Substitutions in a minibinder against ribosomal-protein-alanine N-acetyltransferase

The target is a bacterial ribosomal-protein-alanine N-acetyltransferase.

Target sequence: MISLIKLSEEAFTLYRDQILAIEKASFPSPWGARAFLEEARNPVSYLWALRKGEHILGYICFWMFAGEVHLLNIAIHPQHRRQGLGTALLKKMKSFALSQAIEKIYLEVRPSNVAARRFYTKAGFQERGRRKRYYTDTGEDAIVMSLELFDRSESRAERCGAAGMTFSTSEAQKDFEVSKKRIDLPF

Starting binder sequence: MRRRFISDSVLERLQQSDDKDVPPEIKDAFFRKKKAAHNNDDEKYAEAAEEFYELVEKFEEENQ

The predicted pose of the binder on its target:
């Protein structure tokens, strides 16, 4: 059974070594423990993990602020990639954003990270611009991508009227079991 | 760095506000926090986070 859990400070501390190992295997400038703890304490941040038994399979970090969602970090354990786990995490973030009447999700990605760009494009994100020399380790620009959430069937006001939806670990498990897409994250 | 005195109602308003309704200095601090997080720059993150919370507190005081 795979569950979606919130990484509180306590939960992060419990799974610290696993999360840091995934992060180090996933990014050229990996977050340290301090960054994860700050996100666990940040009131506009959502830091969620996929867990199977005592194993962390992946995690997502996004902010909700000013009517927008900003995806900051998403990573899947190297041995569990290409099993649809990244797609499932994005779907959970999108469902949550819709429940909060958020209209847009934004992210930044390195031009050199072709695998991640392809993953986001498949998820419906579109390139919107660049932030010059955003990544200080390489001097790369960031490509800014966005996803529009509402324009097909409902207005934001109608979605906001359904406020009060809650996440549960049972919901995460259900969605996860039907998602079998393989996605190579991150790169 | 801490979020000790931000009321839940102010924070909820800022999360749900249209971008144009959020004071630009709060948005600037938010962006600098995001860039610092992406670059694993703990010192710049702490600076931007502290500024963000101070500005939110000031915003709350002005809209009491």
């Amino acid at each position: 059974m795979i569950s979606l859990i919130k990484l509180s400070e306590e939960a992060f501390t419990l799974y610290r070594d696993q999360i840091l190992a995934i992060e180090k295997a996933s990014f050229p400038s990996p977050w340290g423990a301090r960054a994860f703890l700050e996100e666990a304490r940040n009131p506009v941040s959502y830091l969620w993990a996929l867990r199977k038994g005592e194993h962390i399979l992946g995690y997502i970090c996004f902010w909700m602020f000013a009517g927008e969602v900003h995806l900051l970090n998403i990573a899947i354990h190297p041995q569990h990639r290409r099993q649809g786990l990244g797609t499932a995490l994005l779907k959970k973030m999108k469902s949550f954003a819709l429940s909060q009447a958020i209209e847009k999700i934004y992210l930044e990605v390195r031009p050199s990270n072709v695998a991640a760009r392809r993953f986001y494009t498949k998820a419906g994100f579109q390139e919107r611009g660049r932030r010059k020399r955003y990544y200080t380790d390489t001097g790369e620009d960031a490509i800014v991508m966005s996803l529009e959430l509402f324009d097909r069937s409902e207005s934001r006001a109608e979605r906001c009227g359904a406020a009060g939806m809650t996440f549960s670990t049972s919901e995460a498990q259900k969605d996860f079991e039907v998602s079998k897409k393989r996605i190579d994250l991150p790169f | 760095m801490r979020r000790r005195f931000i009321s839940d109602s102010v924070l909820e308003r800022l999360q749900q506000s249209d971008d144009k309704d959020v004071p630009p200095e709060i948005k600037d601090a938010f962006f600098r926090k995001k860039k610092a997080a992406h670059n694993n720059d703990d010192e710049k993150y702490a600076e931007a986070a502290e500024e963000f919370y101070e500005l939110v507190e000031k915003f709350e005081e002005e809209n009491q």

All structures and outcomes here are computed predictions, not experimental measurements.

1. In binder helix 2, H38 hydrogen-bonds to the target's L72 backbone and Y134, and N39 to the Y134 backbone and T136. Binder loop residue R3 has no lasting contact. What do R3N, H38F and N39G do together? Prediction: The mutant ranks far worse than the starting design and cannot be placed reliably on the target. Neither phenylalanine nor glycine offers side-chain hydrogen bonds, a plausible cause.

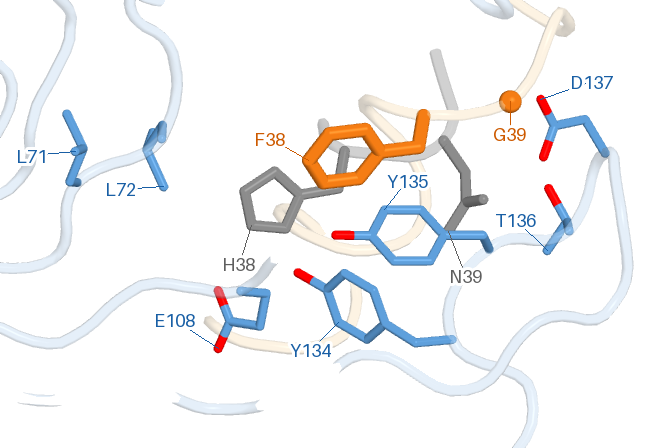
H38F and N39G near target L72, Y134 and T136, with old side chains gray, new ones orange and target residues blue. In every panel, a dashed line is a polar contact in that particular model; the text goes by what most predictions agree on, which may be fewer bonds.

2. Next to binder N39 and its bonds to target Y134 and T136, loop residue N40 hydrogen-bonds to the target's P30 backbone. What follows from N39F with N40D? Prediction: Predicted binding is greatly reduced, and the binding mode is uncertain. Both substitutions remove amide donors, which the target's backbone carbonyls may need.

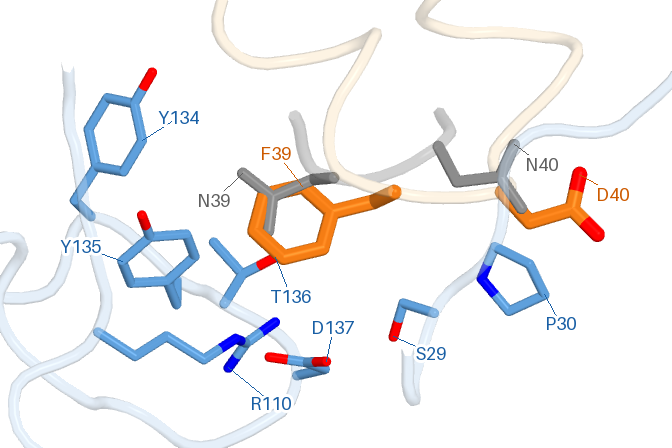
N39F and N40D near target P30, Y134 and T136.

3. In binder helix 3, D42 lies against target R34, while Y45 touches target E38 and hydrogen-bonds to E39. How do D42E and Y45Q fare alongside N39Q, which lengthens the amide facing target T136? Prediction: The mutant ranks worse. Binder E42 still meets target R34, but Q39 touches T136 without hydrogen bonds and Q45 only grazes A35. The longer amide may fit poorly, and losing the tyrosine may add to the cost.

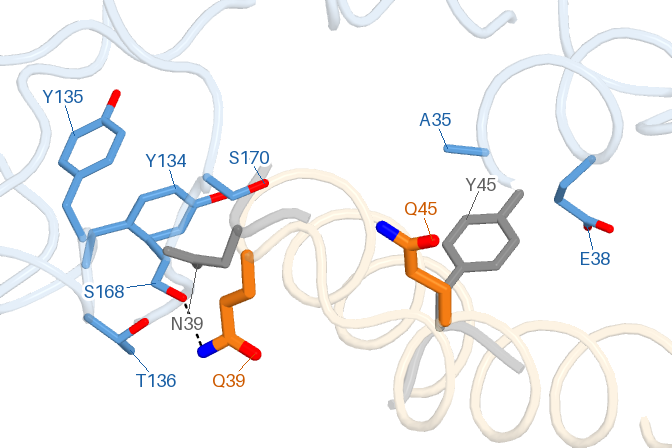
N39Q and Y45Q near target A35, E38, Y134 and T136.

4. In the binder loop after helix 1, S17 shares a backbone hydrogen bond with target G67, and D19 sits near the similarly charged target E68. What happens with S17T and D19K, plus H38Q at the contact with target L72, E108 and Y134? Prediction: Predicted binding is improved, making this the running best. Binder K19 forms a salt bridge with target E68, whereas T17 loses the backbone bond and Q38 keeps only packing against Y134. Turning repulsion into attraction is the likeliest benefit, though it is not tested alone.

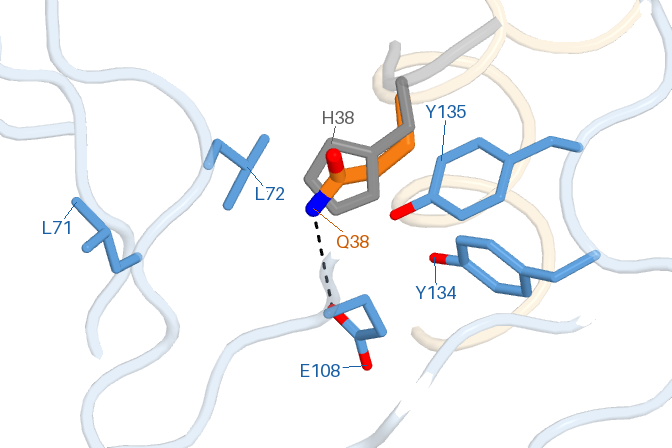
H38Q near target L72, E108 and Y134.

5. Binder L14, in helix 1, touches target F65 and bonds to the A66 backbone. Binder K33, in helix 2, rests on target W63, and Y53, in helix 3, hydrogen-bonds to target N42. What is the effect of L14R, K33Q and Y53R? Prediction: The set is predicted to weaken binding. Binder Q33 stays on W63, but neither arginine finds a steady partner, and the binder shifts, pulling its Q15 off target M64 and G67. Charged side chains may suit this largely nonpolar surface poorly.

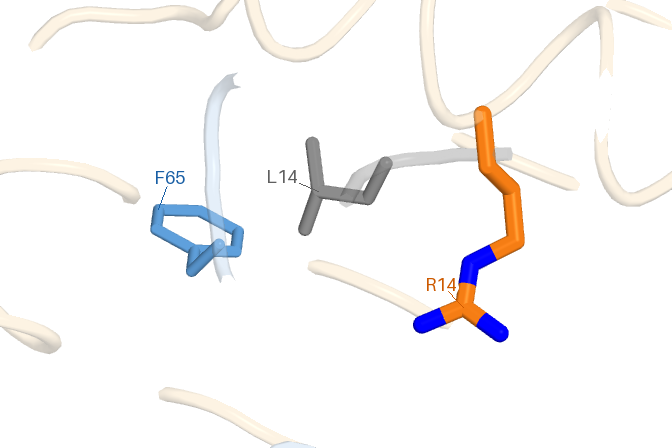
L14R near target F65.

6. Binder K19 pairs with target E68, and binder Q38 leans on target Y134. How does a mutant with K19L and Q38D compare? Prediction: It ranks worse than the running best. Binder L19 contacts target A66 but cannot keep the salt bridge. Binder D38 hydrogen-bonds to Y134 while bringing negative charge close to target E108. Either electrostatic change could account for the decline.

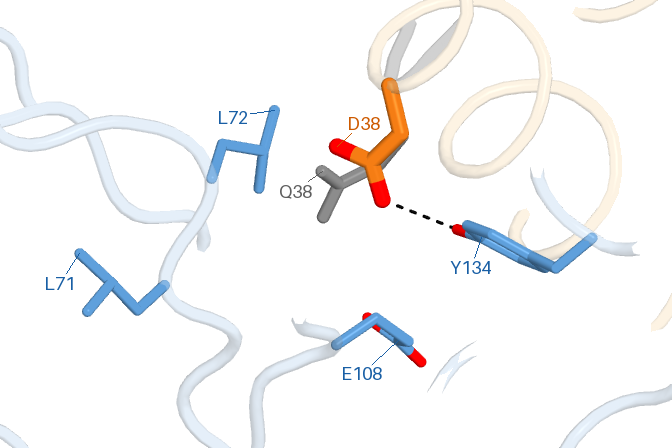
Q38D near target L72, E108 and Y134.

7. In binder helix 2, I26 touches target F65, and A37 touches target W63 while its backbone bonds to W31. Binder N40 meets target P30 and W31. What comes of I26M, A37P and N40H? Prediction: Predicted binding falls sharply, and no dependable pose emerges. Proline may distort the end of the helix, and histidine may not reproduce the asparagine's bond to the P30 backbone.

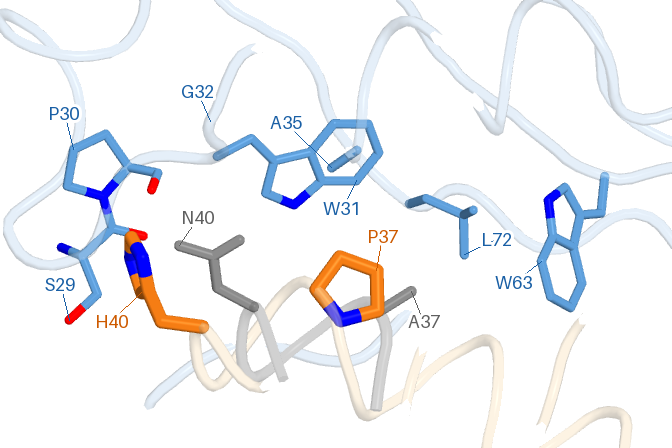
N40H and A37P near target P30, W31 and W63.

8. Binder K19 bridges to target E68, F31 in helix 2 lies against target R131, and Y45 contacts target E39 and W63. Where do K19R, F31Y and Y45Q leave the design? Prediction: Predicted binding is reduced. Binder R19 preserves the salt bridge, Y31 moves to target H70, and Q45 keeps the E39 hydrogen bond but leaves W63. Altered aromatic packing seems a likelier cause than the exchange of positive residues.

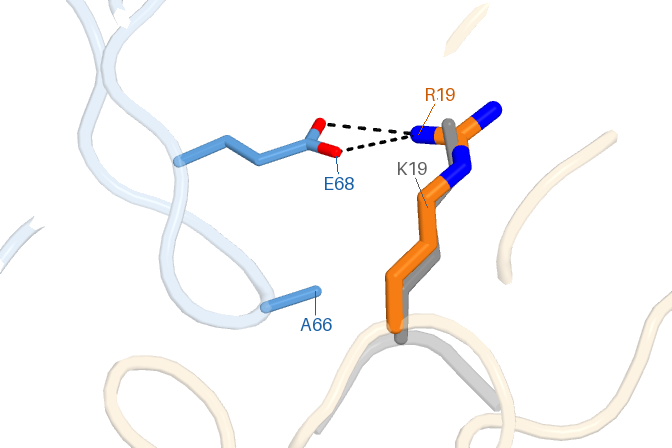
K19R near target A66 and E68.

9. Binder L11, in helix 1, sits against target P43 and V44. In the running best, neither D18 in the loop nor F59 in helix 3 holds a target contact. What do L11I, D18K and F59W bring? Prediction: The mutant ranks better and becomes the running best. Binder I11 keeps the same partners, K18 brushes target A66, W59 remains unengaged, and Y53 regains target P43. These small contact changes do not clearly explain the gain.

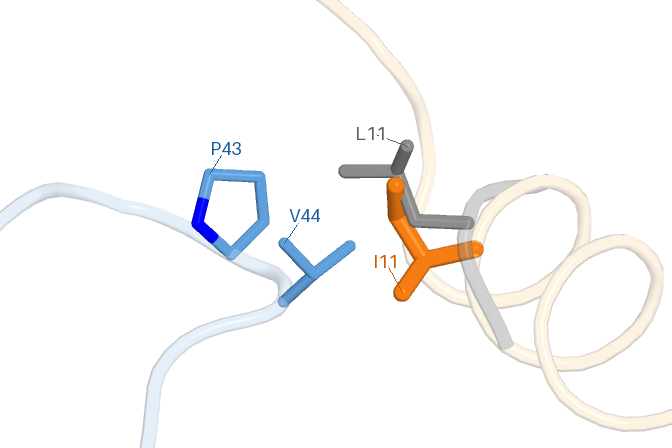
L11I near target P43 and V44.

10. In binder helix 2, F30 nestles among target W63, F65 and H70, and K35 lies along target Y134. What results from F30I with K35Y? Prediction: The pair is predicted to weaken binding. Binder Y35 still touches Y134, but I30 no longer reaches H70, and binder A37 loses target W63. A smaller, branched side chain probably fills this aromatic patch less well.

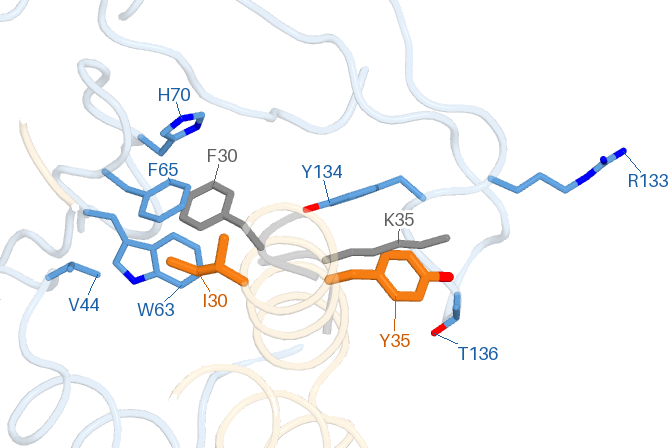
F30I and K35Y near target W63, F65, H70 and Y134.

11. Binder R3 grazes target R41, D42 forms a salt bridge with target R34, and F52 in helix 3 touches target F65. How do R3Y, D42R and F52H perform? Prediction: This mutant ranks worse. Binder Y3 reaches target P43, and H52 stays on F65. Binder R42 gains a salt bridge to target E38 but sits near the positive R34. That repulsion, or a more polar ring against F65, may outweigh the gains.

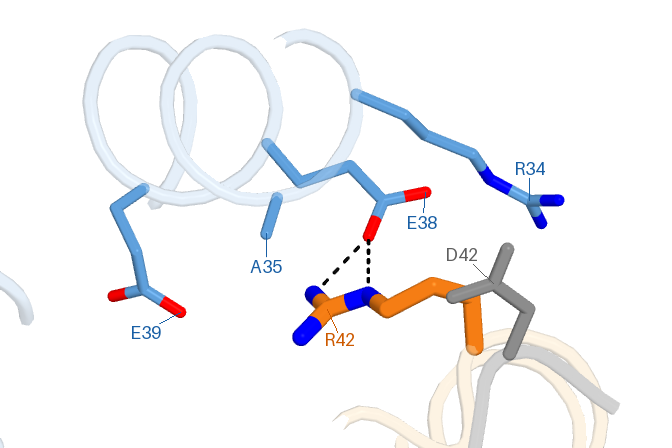
D42R near target R34, A35 and E38.

12. Binder F31 now only skims target R131, while K33 rests on target W63. What if they become E31 and V33, through F31E and K33V? Prediction: Predicted binding is reduced. Binder V33 keeps the W63 contact, and E31 forms a salt bridge with R131 but also approaches target E108. As with Q38D, an acid near E108 may cost more than its new bond returns.

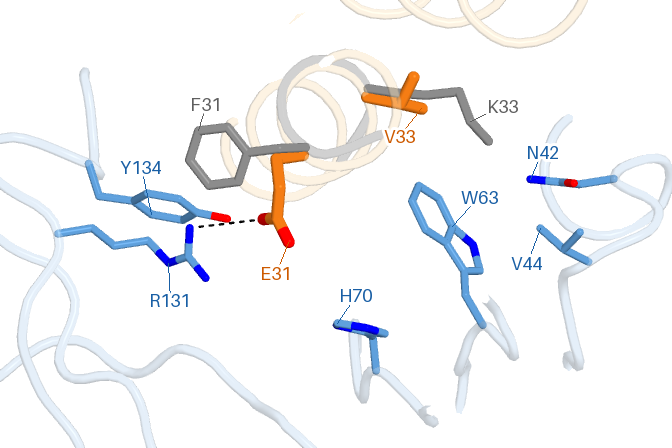
F31E and K33V near target W63 and R131.

13. Binder K34, in helix 2, touches target W63 and L72, hydrogen-bonds to H70 and pairs with E108. Binder N39 bonds to target Y134 and T136, and T17 lightly meets target A66 and G67. What do T17V, K34I and N39W do? Prediction: They are predicted to weaken binding greatly, leaving no reliable model of the complex. Removing both the lysine's charge and the asparagine's amide probably strips helix 2 of its main polar anchors.

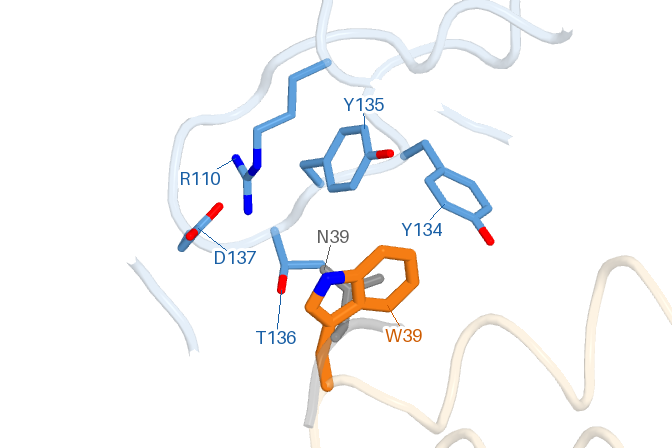
N39W near target Y134, Y135 and T136.

14. Binder Q16, in helix 1, just reaches target Q100. Binder F30 and K34 both contact target W63 and H70, with K34 also bridging to E108. How does the combination Q16F, F30Q and K34Y rank? Prediction: It ranks worse. Binder F16 gains packing against target M64 and Q100, and Y34 hydrogen-bonds to E108, but the salt bridge is gone and neither Q30 nor Y34 touches H70. The added packing apparently cannot offset these central losses.

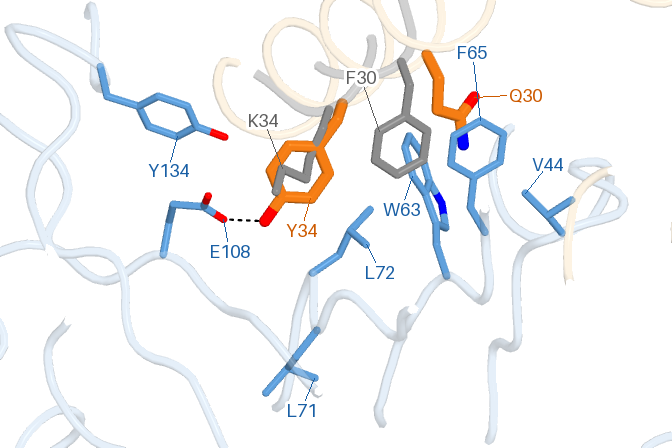
K34Y and F30Q near target W63, F65 and E108.

15. Binder Q16 borders target Q100, N39 bonds to target Y134 and T136, and Y53 contacts target N42 and P43. What is expected of Q16L, N39Y and Y53M? Prediction: The mutant ranks far worse. Binder L16 makes only glancing contacts, Y39 still bonds to the target backbone but not the T136 side chain, and M53 keeps P43 without the N42 hydrogen bond. Some packing on target W63 and F65 also disappears. A bulky residue 39 may unsettle the fit, although the contacts only partly explain so large a drop.

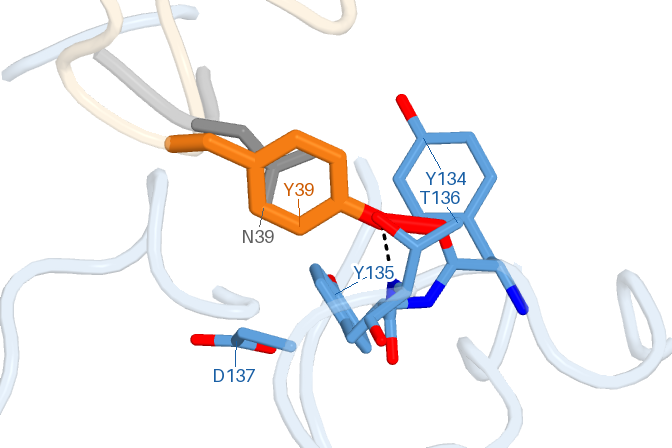
N39Y near target Y134, Y135 and T136.

16. Binder R3 has only a faint contact with target R41, and K33 lies on target W63. What changes with R3F and K33M? Prediction: The pair is predicted to strengthen binding and joins the running best. Binder F3 spreads over target R41, N42 and P43, M33 stays on W63, and binder Y45 and Y53 gain hydrogen bonds to target N42 and the V44 backbone, respectively. The ring's new packing and an uncharged, flexible chain on W63 may both help.

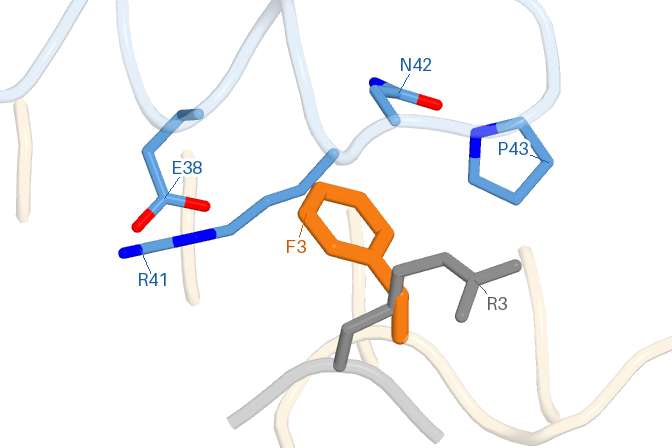
R3F near target R41, N42 and P43.

17. Binder Q16 now hydrogen-bonds to the target's Q100 backbone, loop residue V22 touches target F65, and D42 grazes target R34. What is the outcome of Q16N, V22I and D42E? Prediction: Predicted binding is essentially unchanged, so the running best stands. Binder E42 forms a salt bridge with R34, while N16 and I22 make only light contacts. The gain and losses may cancel.

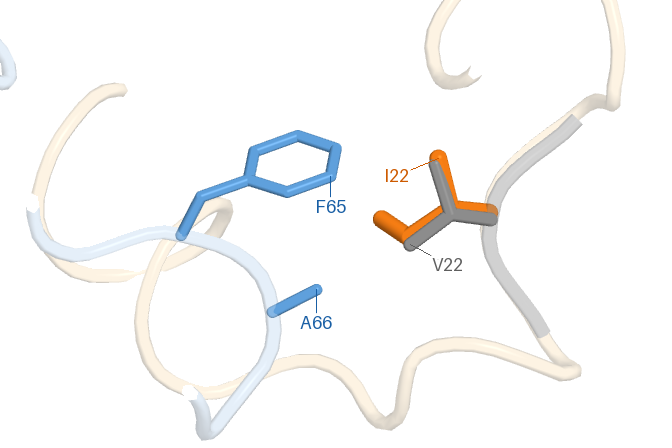
V22I near target F65 and A66.

The best design overall is mutant 16, which ranks far better than the start and carries R3F, L11I, S17T, D18K, D19K, K33M, H38Q and F59W.

Final binder sequence: MRFRFISDSVIERLQQTKKKDVPPEIKDAFFRMKKAAQNNDDEKYAEAAEEFYELVEKWEEENQ

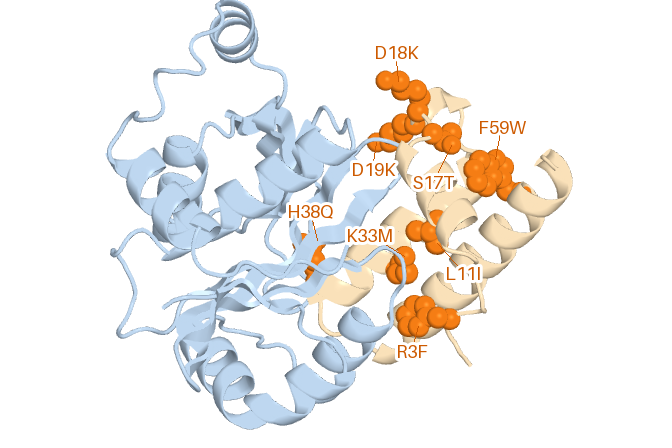
The final complex, with the target pale blue, the binder pale orange and side chains that differ from the start as orange spheres.

Because the substitutions come in groups, preferences at single positions are inferences. The predictions favor a binder whose helix 2 carries the interface: an aromatic F30 against target W63, F65 and H70, a positive K34 paired with target E108, and the short amides N39 and N40 bonded to the target loops around T136 and P30. Every mutant that replaces N39 ranks worse or far worse.

Around this core, the predictions favor nonpolar binder residues at 3 and 11 for target P43, at 14, 26 and 52 for target F65, and methionine at 33 for target W63. They also favor lysine at binder position 19 opposite target E68, a neutral polar residue at 38, and tyrosines at 45 and 53 that both pack and hydrogen-bond. They disfavor acids near target E68 or E108, arginine at binder positions 14, 42 or 53, proline in helix 2, and giving up central aromatic packing or polar anchors for new contacts at the edge.